Student: The target is phage protein Gp138 N-terminal domain-containing protein, possibly just one domain of it.

Target sequence: MSKGTQFTEALIRNIKLSLHVAAPAVVKKYDSGAHTADVEPLFMSADSDGNLDEWPLIEDANVLKHVGDLNVGDVVLLNFADRALDEMNGSEKFDPDSTRTHDLTDAFVVGVIE

Starting binder: SYFYKIRRTIEKAKKEKSSYLKFAYMLEIGSLIARGEKEEGDKKYSQLFDALLKVLNSVSPSESNDEIFSRLVDAAEKVLNAN

Tutor: All structures and binding effects here come from computer prediction, not laboratory measurement.

Student: What happens when the binder takes D50E and L56H together?

Tutor: Predicted binding is sharply reduced. Binder Asp50 forms a salt bridge with target Lys3, while Leu56, also in helix 3, rests against target Phe7, Ala10, Leu11 and Asn14. With both replaced, the binder cannot be placed reliably. Polar histidine may suit that greasy patch poorly, but either substitution could be responsible.

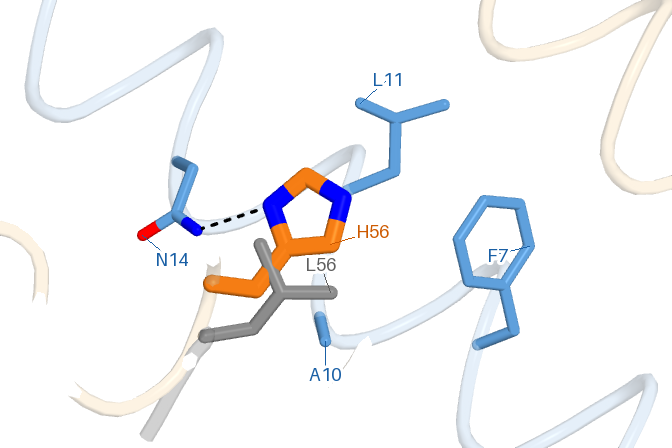
L56H beside target Phe7, Ala10, Leu11 and Asn14, with the old side chain gray, the new one orange and target residues blue. Each close-up shows one of several predicted models, with close polar atoms joined by dashes; the text follows the consensus of the predictions, so the two can differ.

Student: And V59Y with N65S?

Tutor: Predicted binding is essentially unchanged. In the binder's loop, Val59 grazes target Asn14, whereas tyrosine also reaches Leu17 and Ser18. Position 65, in helix 4, only brushes target Ser18 either way, and binder Tyr20 loses its hydrogen bond to target Thr101. Gains and losses may cancel, and neither substitution is kept.

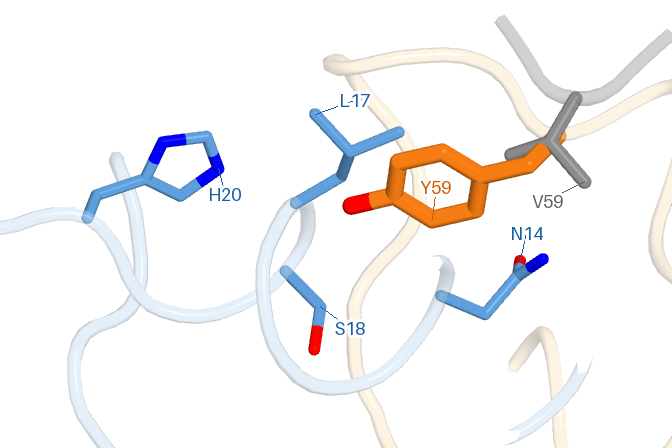
V59Y with target Asn14, Leu17, Ser18 and His20.

Student: How does Y20E fare?

Tutor: It is predicted to be tolerated. Tyr20, in binder helix 2, leans on target Thr101 and hydrogen bonds to it, while glutamate hardly reaches it. That contact seems dispensable, but without a gain the starting design remains the running best.

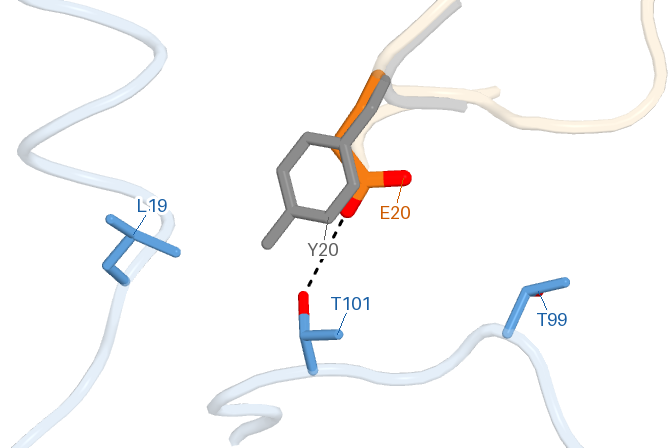
Y20E near target Leu19, Thr99 and Thr101.

Student: What about S60K?

Tutor: Predicted binding is improved. Ser60, in the binder's loop, has no lasting target contact. Lysine lies against target Asp53 and forms a salt bridge with it, so its length and positive charge probably put an idle position to use. This becomes the running best.

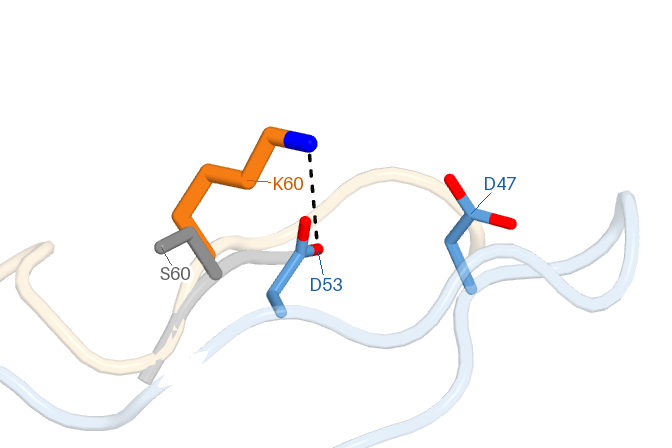
S60K with target Asp47 and Asp53.

Student: What does F49L do to that design?

Tutor: The substitution is predicted to be damaging. Phe49, in binder helix 3, covers target Lys3, Gly4 and Phe7, and leucine loses Gly4. Glycine has no side chain, so a broad ring may be needed to fill the space over it. Phe49 stays.

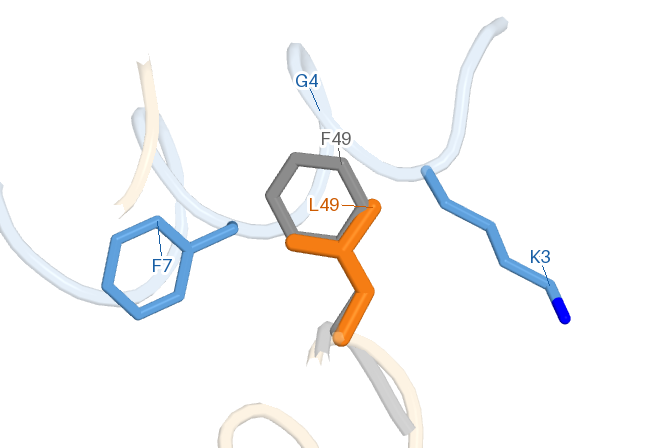
F49L against target Lys3, Gly4 and Phe7.

Student: And L53I, one turn along the helix?

Tutor: Predicted binding stays about level. Both side chains sit against target Gln6 and Phe7, which suggests this spot accepts either hydrophobic shape. The running best keeps leucine.

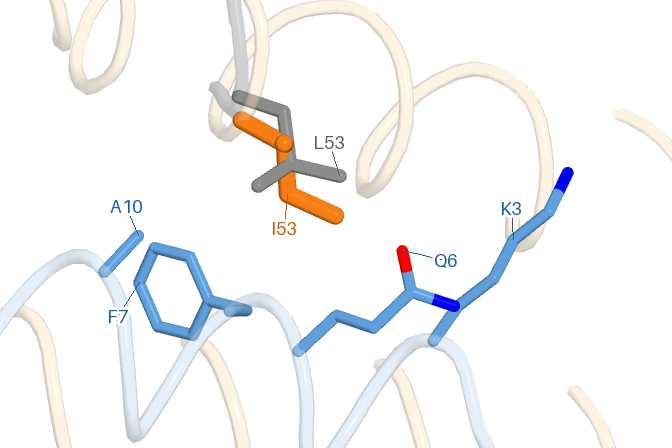
L53I among target Lys3, Gln6, Phe7 and Ala10.

Student: What comes of Y20K?

Tutor: Predicted binding is reduced, so Tyr20 stays. Lysine gives up the tyrosine's contact with target Thr101 and finds no stable replacement. Glutamate largely gave it up too and was tolerated, so charge may matter, but the contacts do not explain the difference.

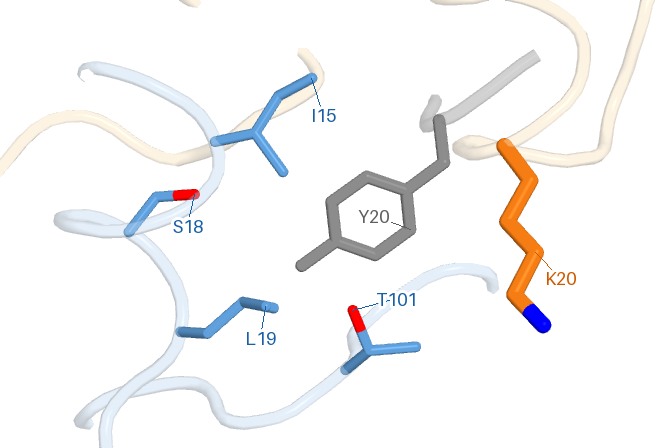
Y20K near target Ile15, Ser18, Leu19 and Thr101.

Student: How about F49Q?

Tutor: It is predicted to be severely damaging and is dropped. Glutamine retains target Lys3 but loses Gly4 and Phe7, and binder Met26 also leaves Phe7. New hydrogen bonds from binder Ser19 and Asp66 to target Thr99 do not compensate. Taken with leucine's smaller penalty, this suggests position 49 needs both breadth and hydrophobicity.

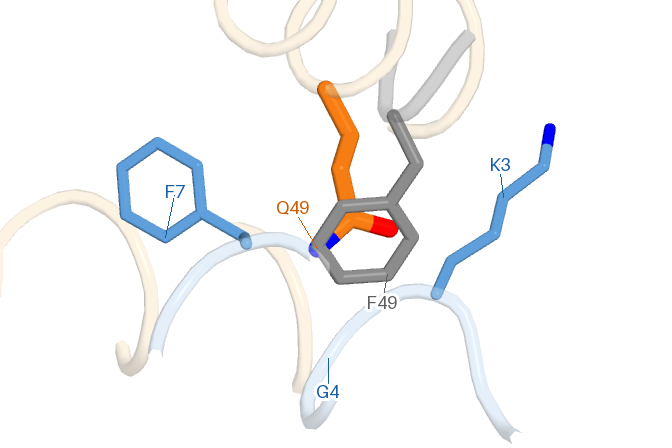
F49Q with target Lys3, Gly4 and Phe7.

Student: What follows from F23L with N65R?

Tutor: The pair is predicted to be advantageous, and both enter the running best. In binder helix 2, Leu23 touches target Leu11 and Ile15 as phenylalanine did. Where Asn65 just brushed target Ser18, arginine lies against it and hydrogen bonds to its backbone, as well as to the backbone and side chain of target Thr101. Binder Asn57 loses a hydrogen bond to target Arg13. The new bonds offer a plausible explanation, though this round cannot divide the credit.

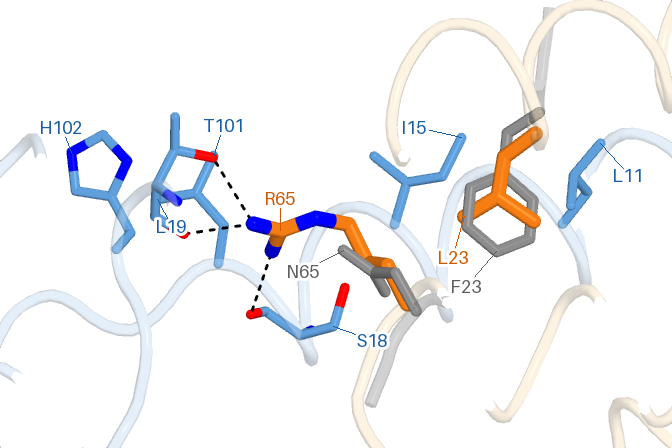
N65R and F23L with target Leu11, Ile15, Ser18, Leu19, Thr101 and His102.

Student: And L27N?

Tutor: Predicted binding is reduced, and Leu27 is retained. This leucine in binder helix 2 nestles against target Leu11, whereas asparagine only skims Phe7, Thr8 and Leu11. A short polar side chain probably covers that hydrophobic surface poorly, despite added hydrogen bonds elsewhere.

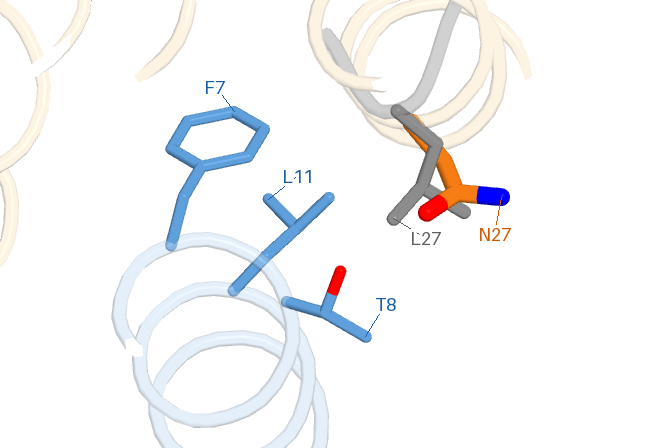
L27N beside target Phe7, Thr8 and Leu11.

Student: What if A13L is combined with L53I?

Tutor: Predicted binding is improved, and both are carried forward. Position 13, in binder helix 1, makes no steady target contact before or after. Ile53 adds target Lys3 to Gln6 and Phe7. Binder Arg65 gains target Ile15, Leu19 and another hydrogen bond to Ser18, while binder Tyr20 leaves Ile15. L53I alone was neutral in an earlier design, so Leu13 might act indirectly, but the cause is unresolved.

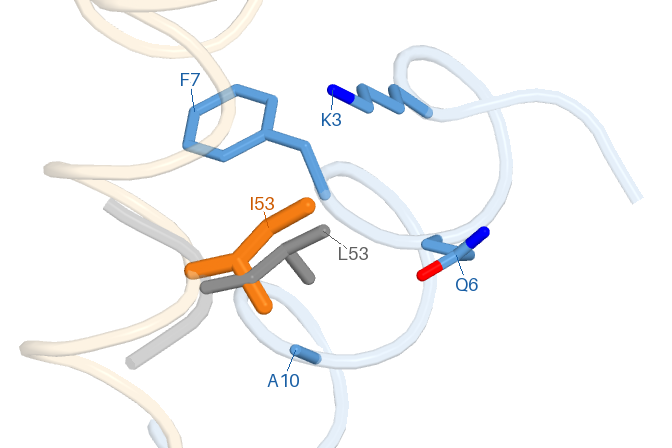
L53I with target Lys3, Gln6, Phe7 and Ala10.

Student: How do L27Y and R65K fare together?

Tutor: Predicted binding is greatly reduced, and neither is kept. Tyr27 meets target Thr8 instead of Leu11. Lys65 preserves the hydrogen bonds to target Thr101 and the Ser18 backbone, but loses Ile15, Leu19 and the Ser18 side chain. Both positions surrender hydrophobic contact, so either could contribute.

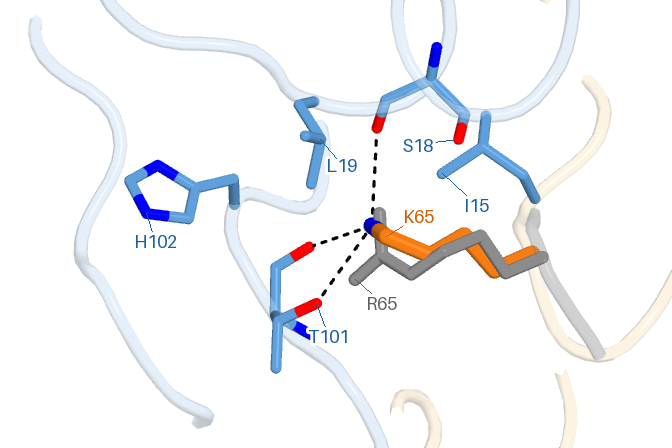
R65K near target Ile15, Ser18, Leu19, Thr101 and His102.

Student: What about D66E, next door in helix 4?

Tutor: It is predicted to be tolerated. Both acids only graze target Thr99, so the extra length appears to offer nothing. Asp66 remains.

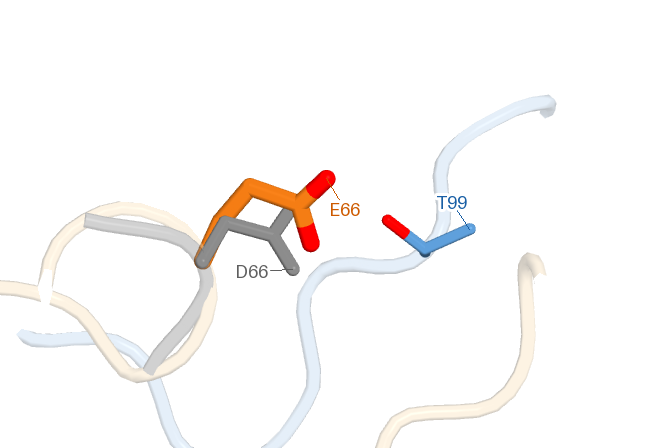
D66E beside target Thr99.

Student: And L52V with L56R?

Tutor: Together they are predicted to be highly damaging and are discarded. Both binder leucines touch target Phe7, and Leu56 also spans Ala10, Leu11 and Asn14. Afterwards there is no dependable bound arrangement. Valine may fall short, or arginine may put charge on a hydrophobic patch; this round cannot tell which.

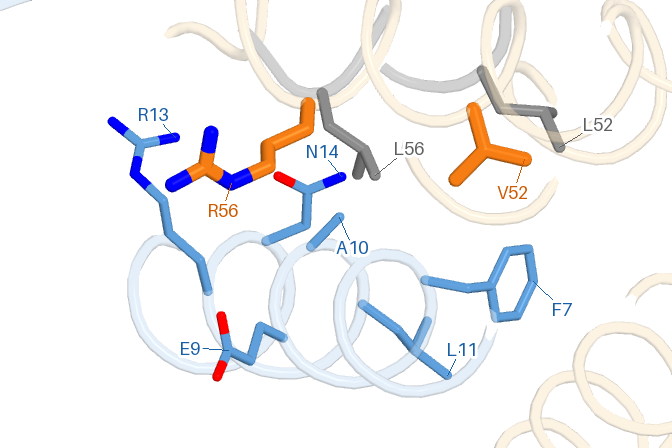
L56R and L52V with target Phe7, Glu9, Ala10, Leu11, Arg13 and Asn14.

Student: What do L23Y and L27F do?

Tutor: Predicted binding is reduced, so both leucines stay. Tyr23 keeps target Leu11 and Ile15, loses Ile12 and hydrogen bonds to Asn14. Phe27 extends from target Leu11 to Ile12 and Ile15. However, binder Leu56 loses its backbone hydrogen bond to target Asn14, Val59 leaves that residue, and Ile53 leaves target Lys3. The rings together may nudge helix 3 and the following loop out of place.

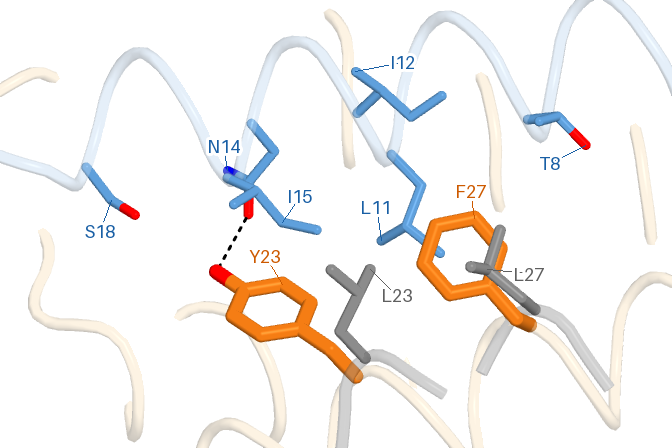
L23Y and L27F with target Thr8, Leu11, Ile12, Asn14, Ile15 and Ser18.

Student: How does P61K turn out?

Tutor: Predicted binding is reduced by a wide margin. Pro61, in the binder's loop, rests on target Asp53 and Trp55. Lysine keeps Trp55, reaches His20 and adds hydrogen bonds with Leu17 and Asp53, but binder Lys60 loses its salt bridge to target Asp53. Proline's rigidity may hold the loop in position for that bridge, and Pro61 stays.

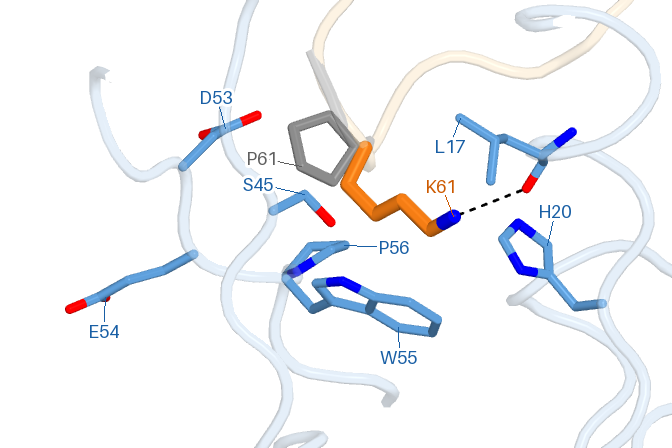
P61K among target Leu17, His20, Ser45, Asp53, Glu54, Trp55 and Pro56.

Student: And R65Q by itself?

Tutor: It is predicted to be very damaging, so Arg65 is kept. Glutamine holds target Ile15 and a hydrogen bond to Ser18, but loses Leu19, the Ser18 backbone and Thr101. This isolates position 65, where arginine's reach and branched, hydrogen-donating tip probably let it link the target's helix to the loop bearing Thr101.

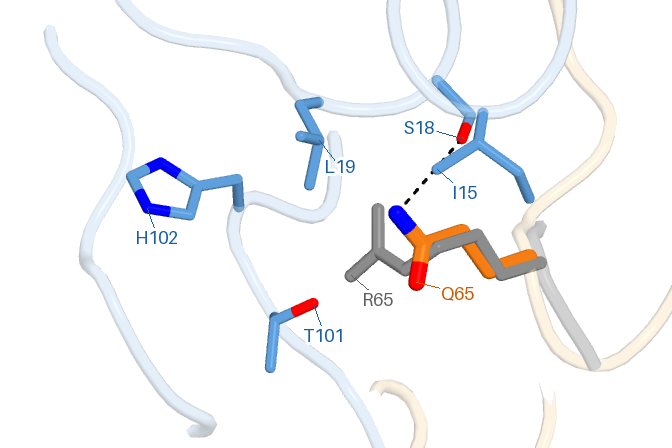
R65Q with target Ile15, Ser18, Leu19, Thr101 and His102.

Student: What about L56I?

Tutor: Predicted binding is reduced. Isoleucine still meets target Ala10, Leu11 and Asn14, but loses Phe7 and the backbone hydrogen bond to Asn14. It is equally hydrophobic but branches nearer the backbone, so shape seems to matter here. Leu56 stays.

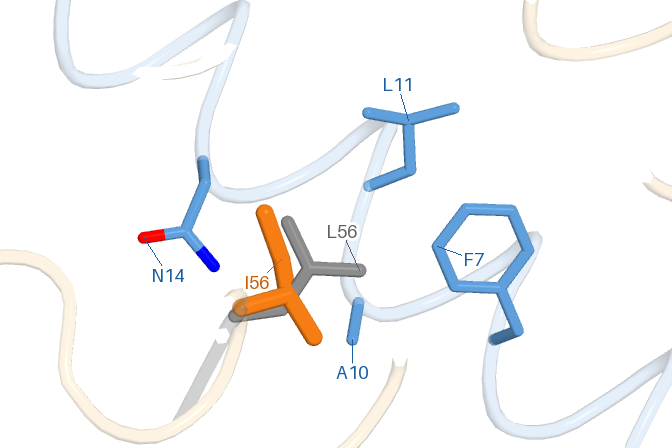
L56I against target Phe7, Ala10, Leu11 and Asn14.

Student: Which design is best overall?

Tutor: The one carrying A13L, F23L, L53I, S60K and N65R. Its predicted binding is greatly improved over the start, and its interface is modelled with confidence.

Final binder: SYFYKIRRTIEKLKKEKSSYLKLAYMLEIGSLIARGEKEEGDKKYSQLFDALIKVLNSVKPSESRDEIFSRLVDAAEKVLNAN

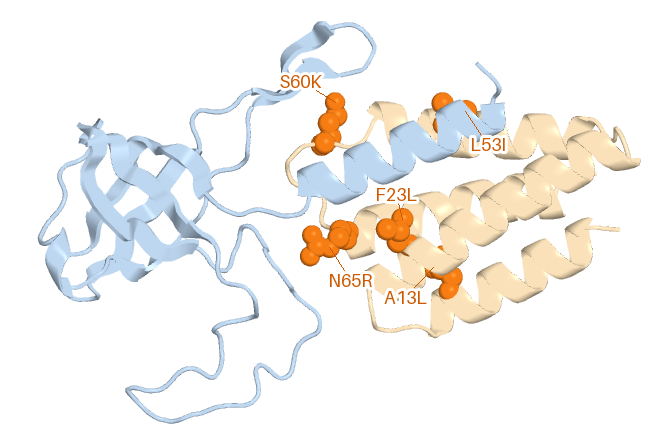
The final complex, with the target pale blue, the binder pale orange and side chains that differ from the start as orange spheres.

Student: So what does this target want from a binder?

Tutor: The predictions favor close hydrophobic cover of the target helix bearing Phe7, Leu11 and Ile15. On the binder, that means a broad ring at 49, leucine at 56 and 27, and leucine or isoleucine at 53, supported by Leu23, Met26, Leu52 and Phe69.

Around that core, they favor Lys60 paired with target Asp53, rigid Pro61 against target Trp55, and Arg65 linking target Ser18 and Thr101. Binder Ser46 and Asp50 engage target Lys3, though neither was varied alone.

They disfavor polar side chains at binder positions 27 and 49, a smaller or reshaped residue at 49 or 56, rings at 23 and 27 together, lysine at 20 or 61, and glutamine at 65. Extra contacts do not appear to help when they cost the ones that carry the interface.